Reading a nanobody interface on a UPF0102 protein

The target is UPF0102 protein SAMN02910398_00219 from Eubacteriales, possibly one domain of it: MNKRQVGNSFEDMACDFLIESGAHIIERNYRAFRGDIDIIAMDGRYLCFIEVKYRKDSKYGAAEAAVNFSKQKQICKLSKLYLYSKKKSEDIPIRYDVIAITSDSGIIGIKWYKNAFLYV

The starting binder is a 125-residue nanobody: QVQLVESGGGLVQTGGSLRLSCAASGRTSGLYQMGWFRQAPGKEREFVSSIDLVDDIFFYANSVKGRFTISRDNAKNTVYLQMNSLKAEDTAVYYCAAIEGSSGGGFEASEYDYWGQGTQVTVSS

The two are predicted to dock like this:
Amino acid sequence: MNKRQVGNSFEDMACDFLIESGAHIIERNYRAFRGDIDIIAMDGRYLCFIEVKYRKDSKYGAAEAAVNFSKQKQICKLSKLYLYSKKKSEDIPIRYDVIAITSDSGIIGIKWYKNAFLYV
Amino acid sequence: QVQLVESGGGLVQTGGSLRLSCAASGRTSGLYQMGWFRQAPGKEREFVSSIDLVDDIFFYANSVKGRFTISRDNAKNTVYLQMNSLKAEDTAVYYCAAIEGSSGGGFEASEYDYWGQGTQVTVSS
């Protein structure tokens, strides 16, 4: 069994995609009490908190970007904790993004939804 | 009338990297998709990767998952293929291709309207 096939290779793909798209990865799998944030990255001036979603049997372009409200609240809470723990200024532009990954018939699709939700 | 010009091919060792570029010129405003196909000796031309230029969806054949990344520079009408962890089976002529207007899924060579002349990639041990 190939170790690339065992791990969470889709999160790795999302990181490679972000880097090639000009983003700078700061941290992966940031964890606090009741949740995690998959990827924290800089895209231009924006500090981005990014959720990676994967759907195996979805048609291309049908990938759901929506993050349910409970998860949005969790990510927003964790982003505040992250900023406090790193002593970052609240003036830094913040963004909440989704990277949606789909696969069908041997083809993998990736789409980056910037500003997928606002602070809640 | 669209012209596609590939560059960046060459000889590289197994495990190495190459970055291919495809510059599009002419009437490019009508292009809906750009991507890469490859053809190894004795094999059919096969899909590698593409970008839906309208919806910004990035596609990859499963065989290059985690090793190749496609990107674009809108200001230059250029797409790139970053090829990492190269293997001998990646040896092929790589072709840039483009679709004018809307058509099917864009994963079959027959759907593409414009083609570059190809650039050779050779991966040696």

Residues are numbered sequentially along each chain, not by an antibody scheme. All structures and outcomes here are computed, and no affinity has been measured.

The target's site includes a helical face bearing Met13, Phe17 and Glu20, a strand from Ile107 to Lys111, and loop residues Tyr60 and Gly106. The nanobody lays CDR2 and the adjoining framework along that strand, with backbone hydrogen bonds from its Phe58 to target Ile110, its Tyr60 to target Ile108, and its Asn62 to target Gly106. Framework Arg19 forms a salt bridge with target Glu20, and Phe107 in CDR3 also reaches the site. Each variant is compared with the working design, the best so far, which is initially the starting sequence.

What happens with I57V and F59R, both in CDR2? Binder Ile57 rests against target Gly61, while Phe59 lies on target Tyr60, Ile107 and Gly109.

Result: The pair is predicted to be strongly deleterious, and no reliable binding pose emerges. Valine trims just one carbon, whereas arginine brings charge to a largely nonpolar patch. That makes arginine the likelier culprit, though the two are not tested separately.

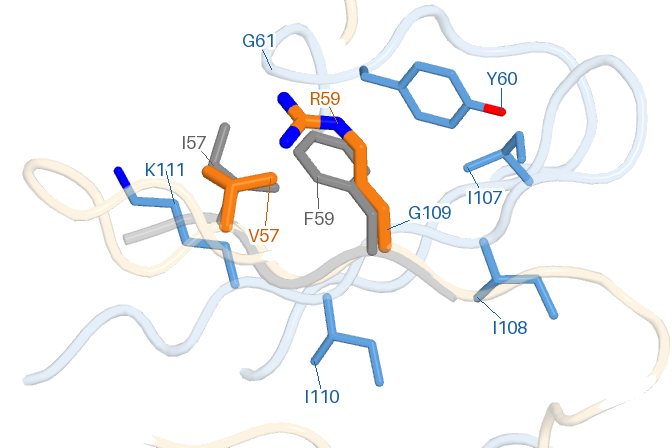
I57V and F59R overlaid on the earlier pose near target Tyr60, Gly61 and Ile107 to Lys111, with old side chains gray, new ones orange and target residues blue. The close-ups each come from a single predicted structure, whose polar contacts are dashed; the description keeps to bonds found in a majority of the models.

How does the working design respond to D55Y with F58L? In CDR2, Asp55 makes a backbone hydrogen bond to target Lys111, and Phe58 touches target Phe17 besides pairing with Ile110.

Result: A strongly deleterious effect is predicted, with the complex left uncertain. Losing a negative charge near lysine could matter, as could losing an aromatic partner for Phe17.

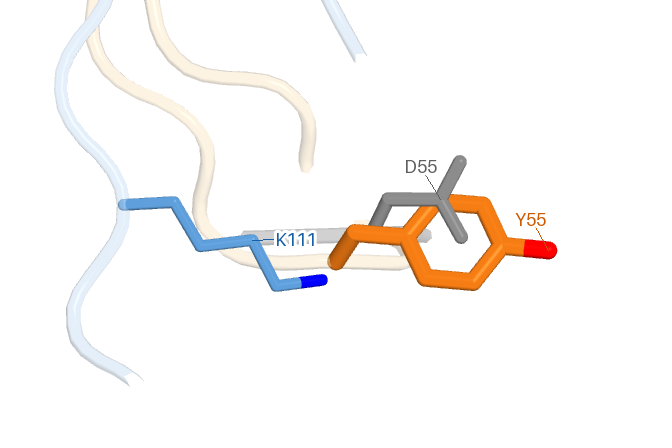
D55Y overlaid on the earlier pose beside target Lys111.

What about D55N with F59G? These replace the binder's aspartate at target Lys111 and its ring on target Tyr60, Ile107 and Gly109.

Result: The prediction is strongly deleterious, and the nanobody has no dependable placement. Asparagine roughly keeps aspartate's shape, but glycine removes an entire side chain, probably leaving a gap and a more flexible backbone.

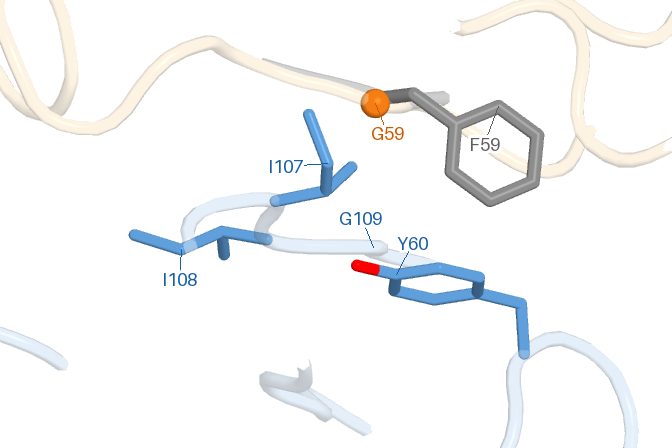
F59G overlaid on the earlier pose near target Tyr60, Ile107, Ile108 and Gly109.

Where do G30S and D55E lead? Gly30 in CDR1 has no steady contact with the target, and Asp55 hydrogen-bonds to target Lys111.

Result: Together they are predicted to be strongly deleterious, yielding no trustworthy pose. The contacts do not explain this, since the charge is kept and position 30 lies outside the interface.

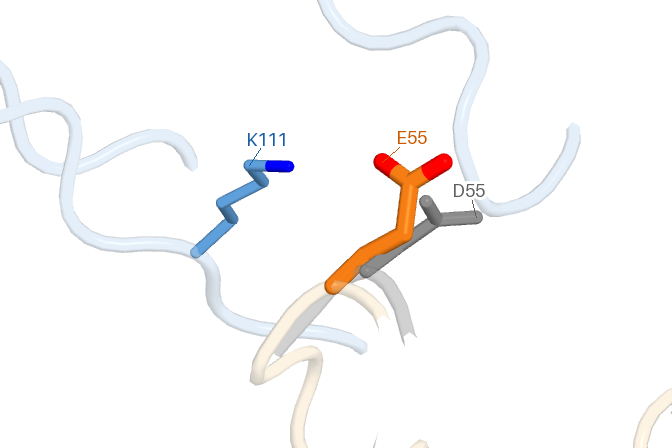
D55E overlaid on the earlier pose beside target Lys111.

Suppose the neighboring CDR2 rings change together, as F58Q and F59Y? Phe58 meets target Phe17 and Ile110, and Phe59 covers target Tyr60, Ile107 and Gly109.

Result: This variant is predicted to be strongly deleterious, and its docking is unresolved. Both substitutions add polarity, through an amide and a hydroxyl, which may be costly against nonpolar neighbors.

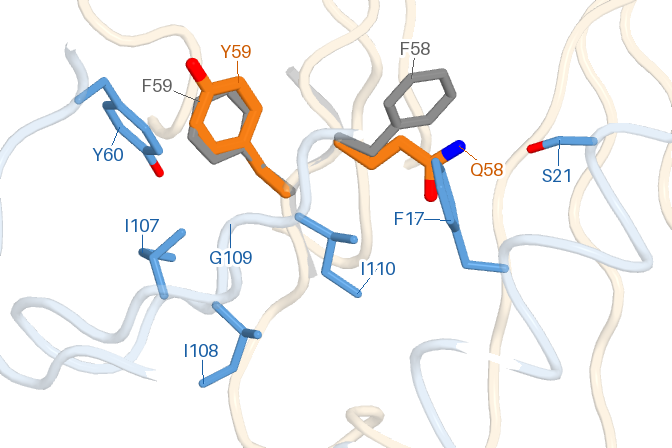
F58Q and F59Y with target Phe17, Ser21, Tyr60 and Ile107 to Ile110.

What follows from I57L and F58W? Binder Ile57 touches target Gly61, and Phe58 sits against target Phe17 while bonding to Ile110.

Result: The change is predicted to be strongly deleterious, without a credible pose. Both positions stay hydrophobic, so shape is a plausible cause: leucine branches differently, and tryptophan needs more room.

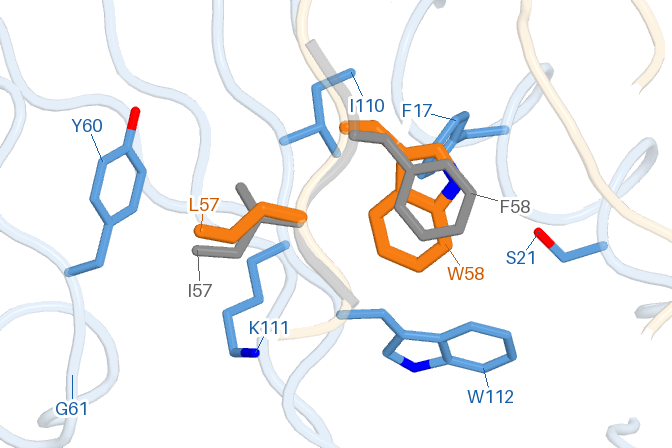
I57L and F58W with target Phe17, Ser21, Tyr60, Gly61 and Ile110 to Trp112.

How do two serines, D56S and F107S, fare? Asp56 in CDR2 only grazes target Ile110 and Lys111, while Phe107 in CDR3 leans on target Tyr60 and Ile107.

Result: They are predicted to be strongly deleterious, and no convincing complex forms. Serine probably cannot cover the surface that the ring did, although the lost charge at 56 may contribute.

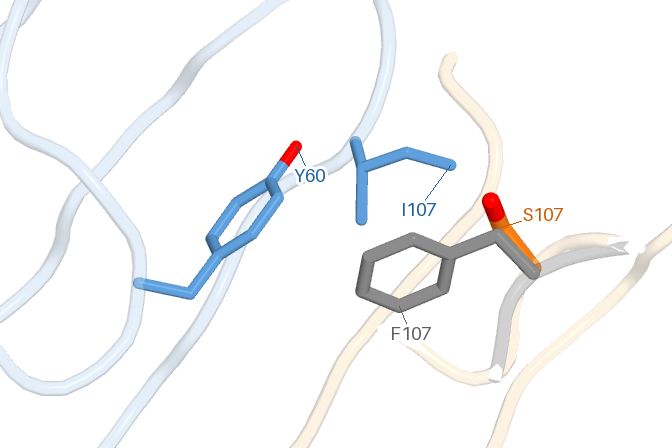
F107S overlaid on the earlier pose near target Tyr60 and Ile107.

And two tryptophans, F58W and F107W? The binder's outgoing rings contact target Phe17 and Ile110 from position 58, and target Tyr60 and Ile107 from position 107.

Result: Here the prediction is strongly deleterious, with no settled pose. Crowding is a reasonable guess, but both variants containing Trp58 carry a second substitution, so its own effect is unknown.

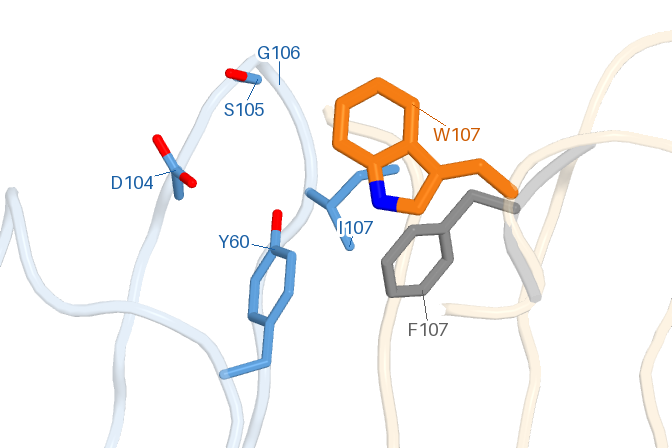
F107W overlaid on the earlier pose near target Tyr60 and Asp104 to Ile107.

What do F59I and F107E do? Both binder phenylalanines contact target Tyr60 and Ile107, and Phe59 also covers Gly109.

Result: The combination is predicted to be strongly deleterious, leaving the binding mode undefined. One patch loses two flat rings and is offered a branched chain and a charge, which probably fit it poorly.

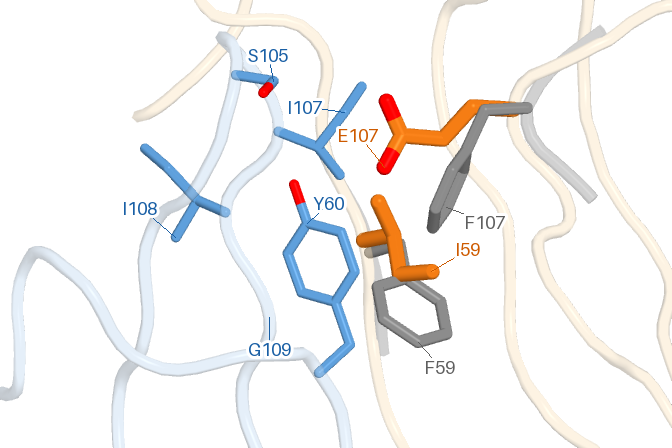
F59I and F107E overlaid on the earlier pose near target Tyr60, Ser105 and Ile107 to Gly109.

What is the effect of D55T with F58R? Asp55 bonds to target Lys111, and Phe58 engages target Phe17 and Ile110.

Result: This pair is predicted to be deleterious, though less severely than the preceding variants. Thr55 keeps the backbone hydrogen bond, and Arg58 both contacts Phe17 and pairs with Ile110. Arginine's flat guanidinium group may partly stand in for a ring, but the added positive charge and lost acid may be unwelcome near Lys111.

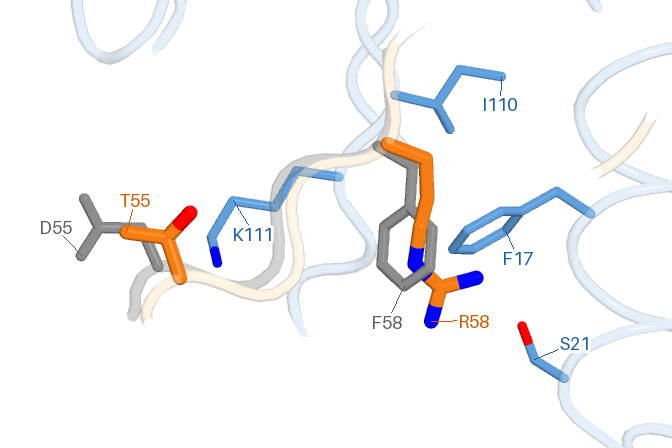
D55T and F58R with target Phe17, Ser21, Ile110 and Lys111.

How about F58V and F107L? These put aliphatic chains in place of the binder's rings at target Phe17 and at target Tyr60 and Ile107.

Result: A strongly deleterious outcome is predicted, and the nanobody cannot be placed with confidence. Smaller hydrophobic groups may fail to reproduce the reach and flat faces of the rings.

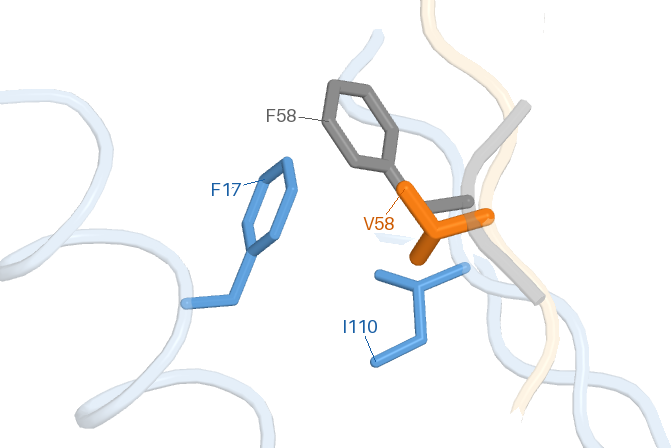
F58V overlaid on the earlier pose near target Phe17 and Ile110.

What comes of two amides, D55Q and F58N? Once more, the outgoing binder residues are Asp55 at target Lys111 and Phe58 at target Phe17 and Ile110.

Result: The variant is predicted to be strongly deleterious and lacks a reliable pose. Short, polar asparagine seems a poor partner for Phe17, and glutamine gives up the charge at 55.

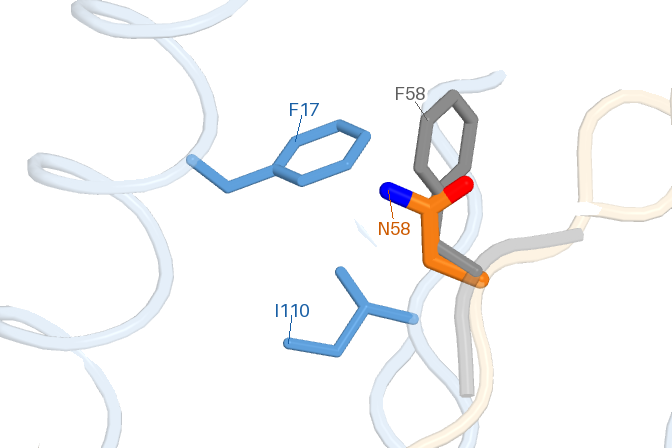
F58N with target Phe17 and Ile110.

Now consider F58Y with G105D: which way does it go? Phe58 contacts target Phe17 and Ile110, whereas Gly105 in CDR3 has no consistent target partner.

Result: The pair is predicted to be beneficial, and both substitutions enter the working design. Tyr58 preserves the Phe17 contact and the backbone bond to Ile110, while Asp105 finds no steady partner. The contacts leave the gain unexplained, and either substitution could be responsible.

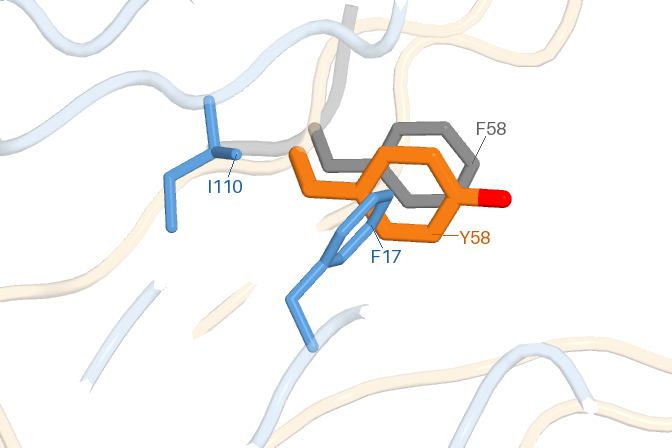
F58Y with target Phe17 and Ile110.

What if the hydroxyl moves, through Y58F and F107Y? Binder Tyr58 meets target Phe17 and Ile110, and Phe107 now rests only on target Ile107.

Result: The exchange is predicted to be deleterious and is not kept. Both rings retain their contacts, and binder Asp105 even gains a salt bridge to target Lys59. The hydroxyl may help at 58, hinder at 107, or both; an extra salt bridge does not guarantee a better prediction.

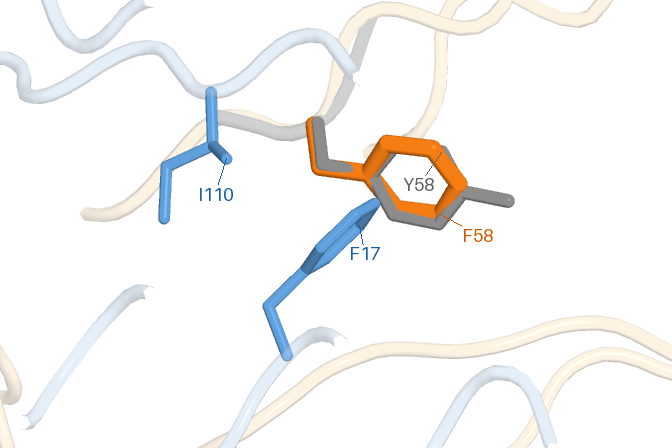
Y58F with target Phe17 and Ile110.

How do Y58V and F107W compare? They shrink the binder residue at target Phe17 and Ile110 and enlarge the one at target Ile107.

Result: These are predicted to be strongly deleterious, with no dependable complex. Each has appeared in another unfavorable pair, consistent with valine being too small or tryptophan too large.

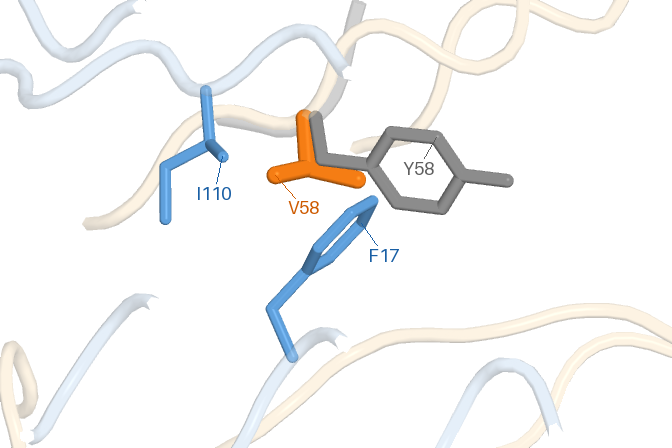
Y58V overlaid on the earlier pose near target Phe17 and Ile110.

What happens when D55E accompanies D56G? Binder Asp55 hydrogen-bonds to target Lys111, and Asp56 brushes target Ile110 and Lys111.

Result: The prediction is strongly deleterious, and the pose is uncertain. Glycine removes an acid and may loosen CDR2. Both variants that replace Asp56 fare badly, so it may matter more than its light contact suggests.

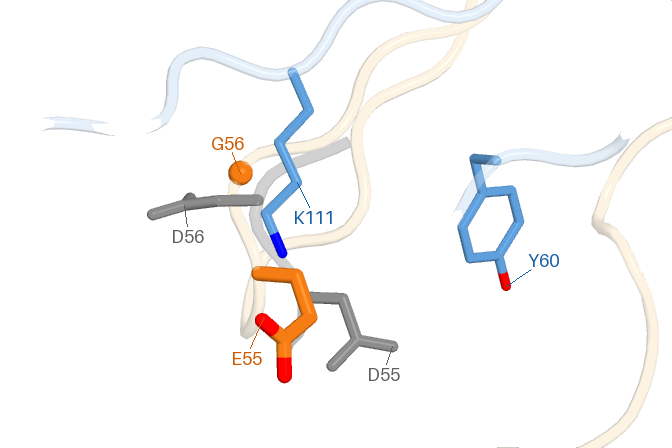
D55E and D56G overlaid on the earlier pose near target Tyr60 and Lys111.

And when D55E accompanies Y32H? Tyr32 in CDR1 makes no steady target contact, and Asp55 has its backbone hydrogen bond to target Lys111.

Result: This variant is predicted to be beneficial and becomes the working design. His32 still has no steady contact, while Glu55 keeps the hydrogen bond and adds a salt bridge to Lys111, plausibly through its longer reach. Yet D55E also occurs in two strongly deleterious pairs, so any benefit appears to depend on the surrounding sequence, and Y32H may share the credit.

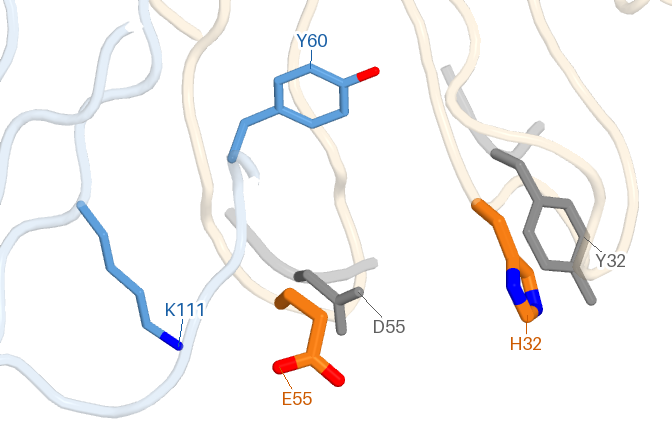
Y32H and D55E with target Tyr60 and Lys111.

The best design overall carries Y32H, D55E, F58Y and G105D: QVQLVESGGGLVQTGGSLRLSCAASGRTSGLHQMGWFRQAPGKEREFVSSIDLVEDIYFYANSVKGRFTISRDNAKNTVYLQMNSLKAEDTAVYYCAAIEGSSGDGFEASEYDYWGQGTQVTVSS

It is predicted to be much better than the start, with moderate confidence in the modelled interface. Binder Ile57 now lies against target Lys111, and Ser71 gains a hydrogen bond to target Glu20.

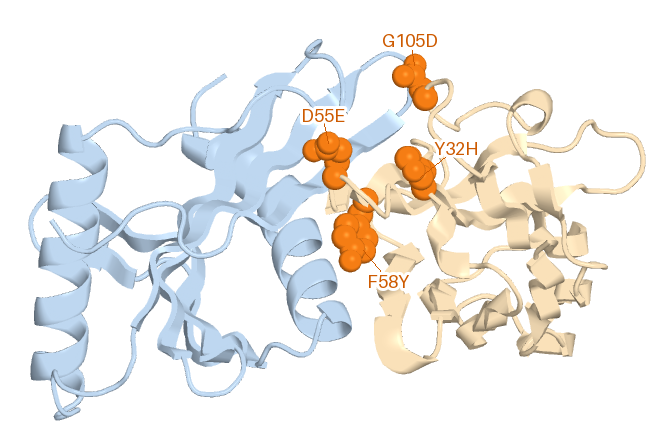
The final complex, with the target pale blue, the binder pale orange and side chains that differ from the start as orange spheres.

What does this target want, then? The predictions favor a binder that pairs with its exposed strand, through backbone bonds from binder positions 58, 60 and 62, and covers the nonpolar surface alongside. They favor tyrosine at 58 against target Phe17, phenylalanine at 59 over target Tyr60, Ile107 and Gly109, and phenylalanine at 107 against target Ile107. Near target Lys111, the preferred arrangement is Glu55 with Asp56 and Ile57 retained, in a design that also has His32 and Asp105.

The framework contacts persist but are never varied: binder Phe47 on target Ile107, Lys65 on target Met13 and Ile108, and Arg19, Thr69, Ser71 and Gln82 around target Glu20.

The predictions disfavor replacing the three interface rings with small, aliphatic or charged side chains, enlarging those at 58 or 107 to tryptophan, and removing the acids at 55 and 56. Since every variant changes two residues, these preferences are inferences from combinations.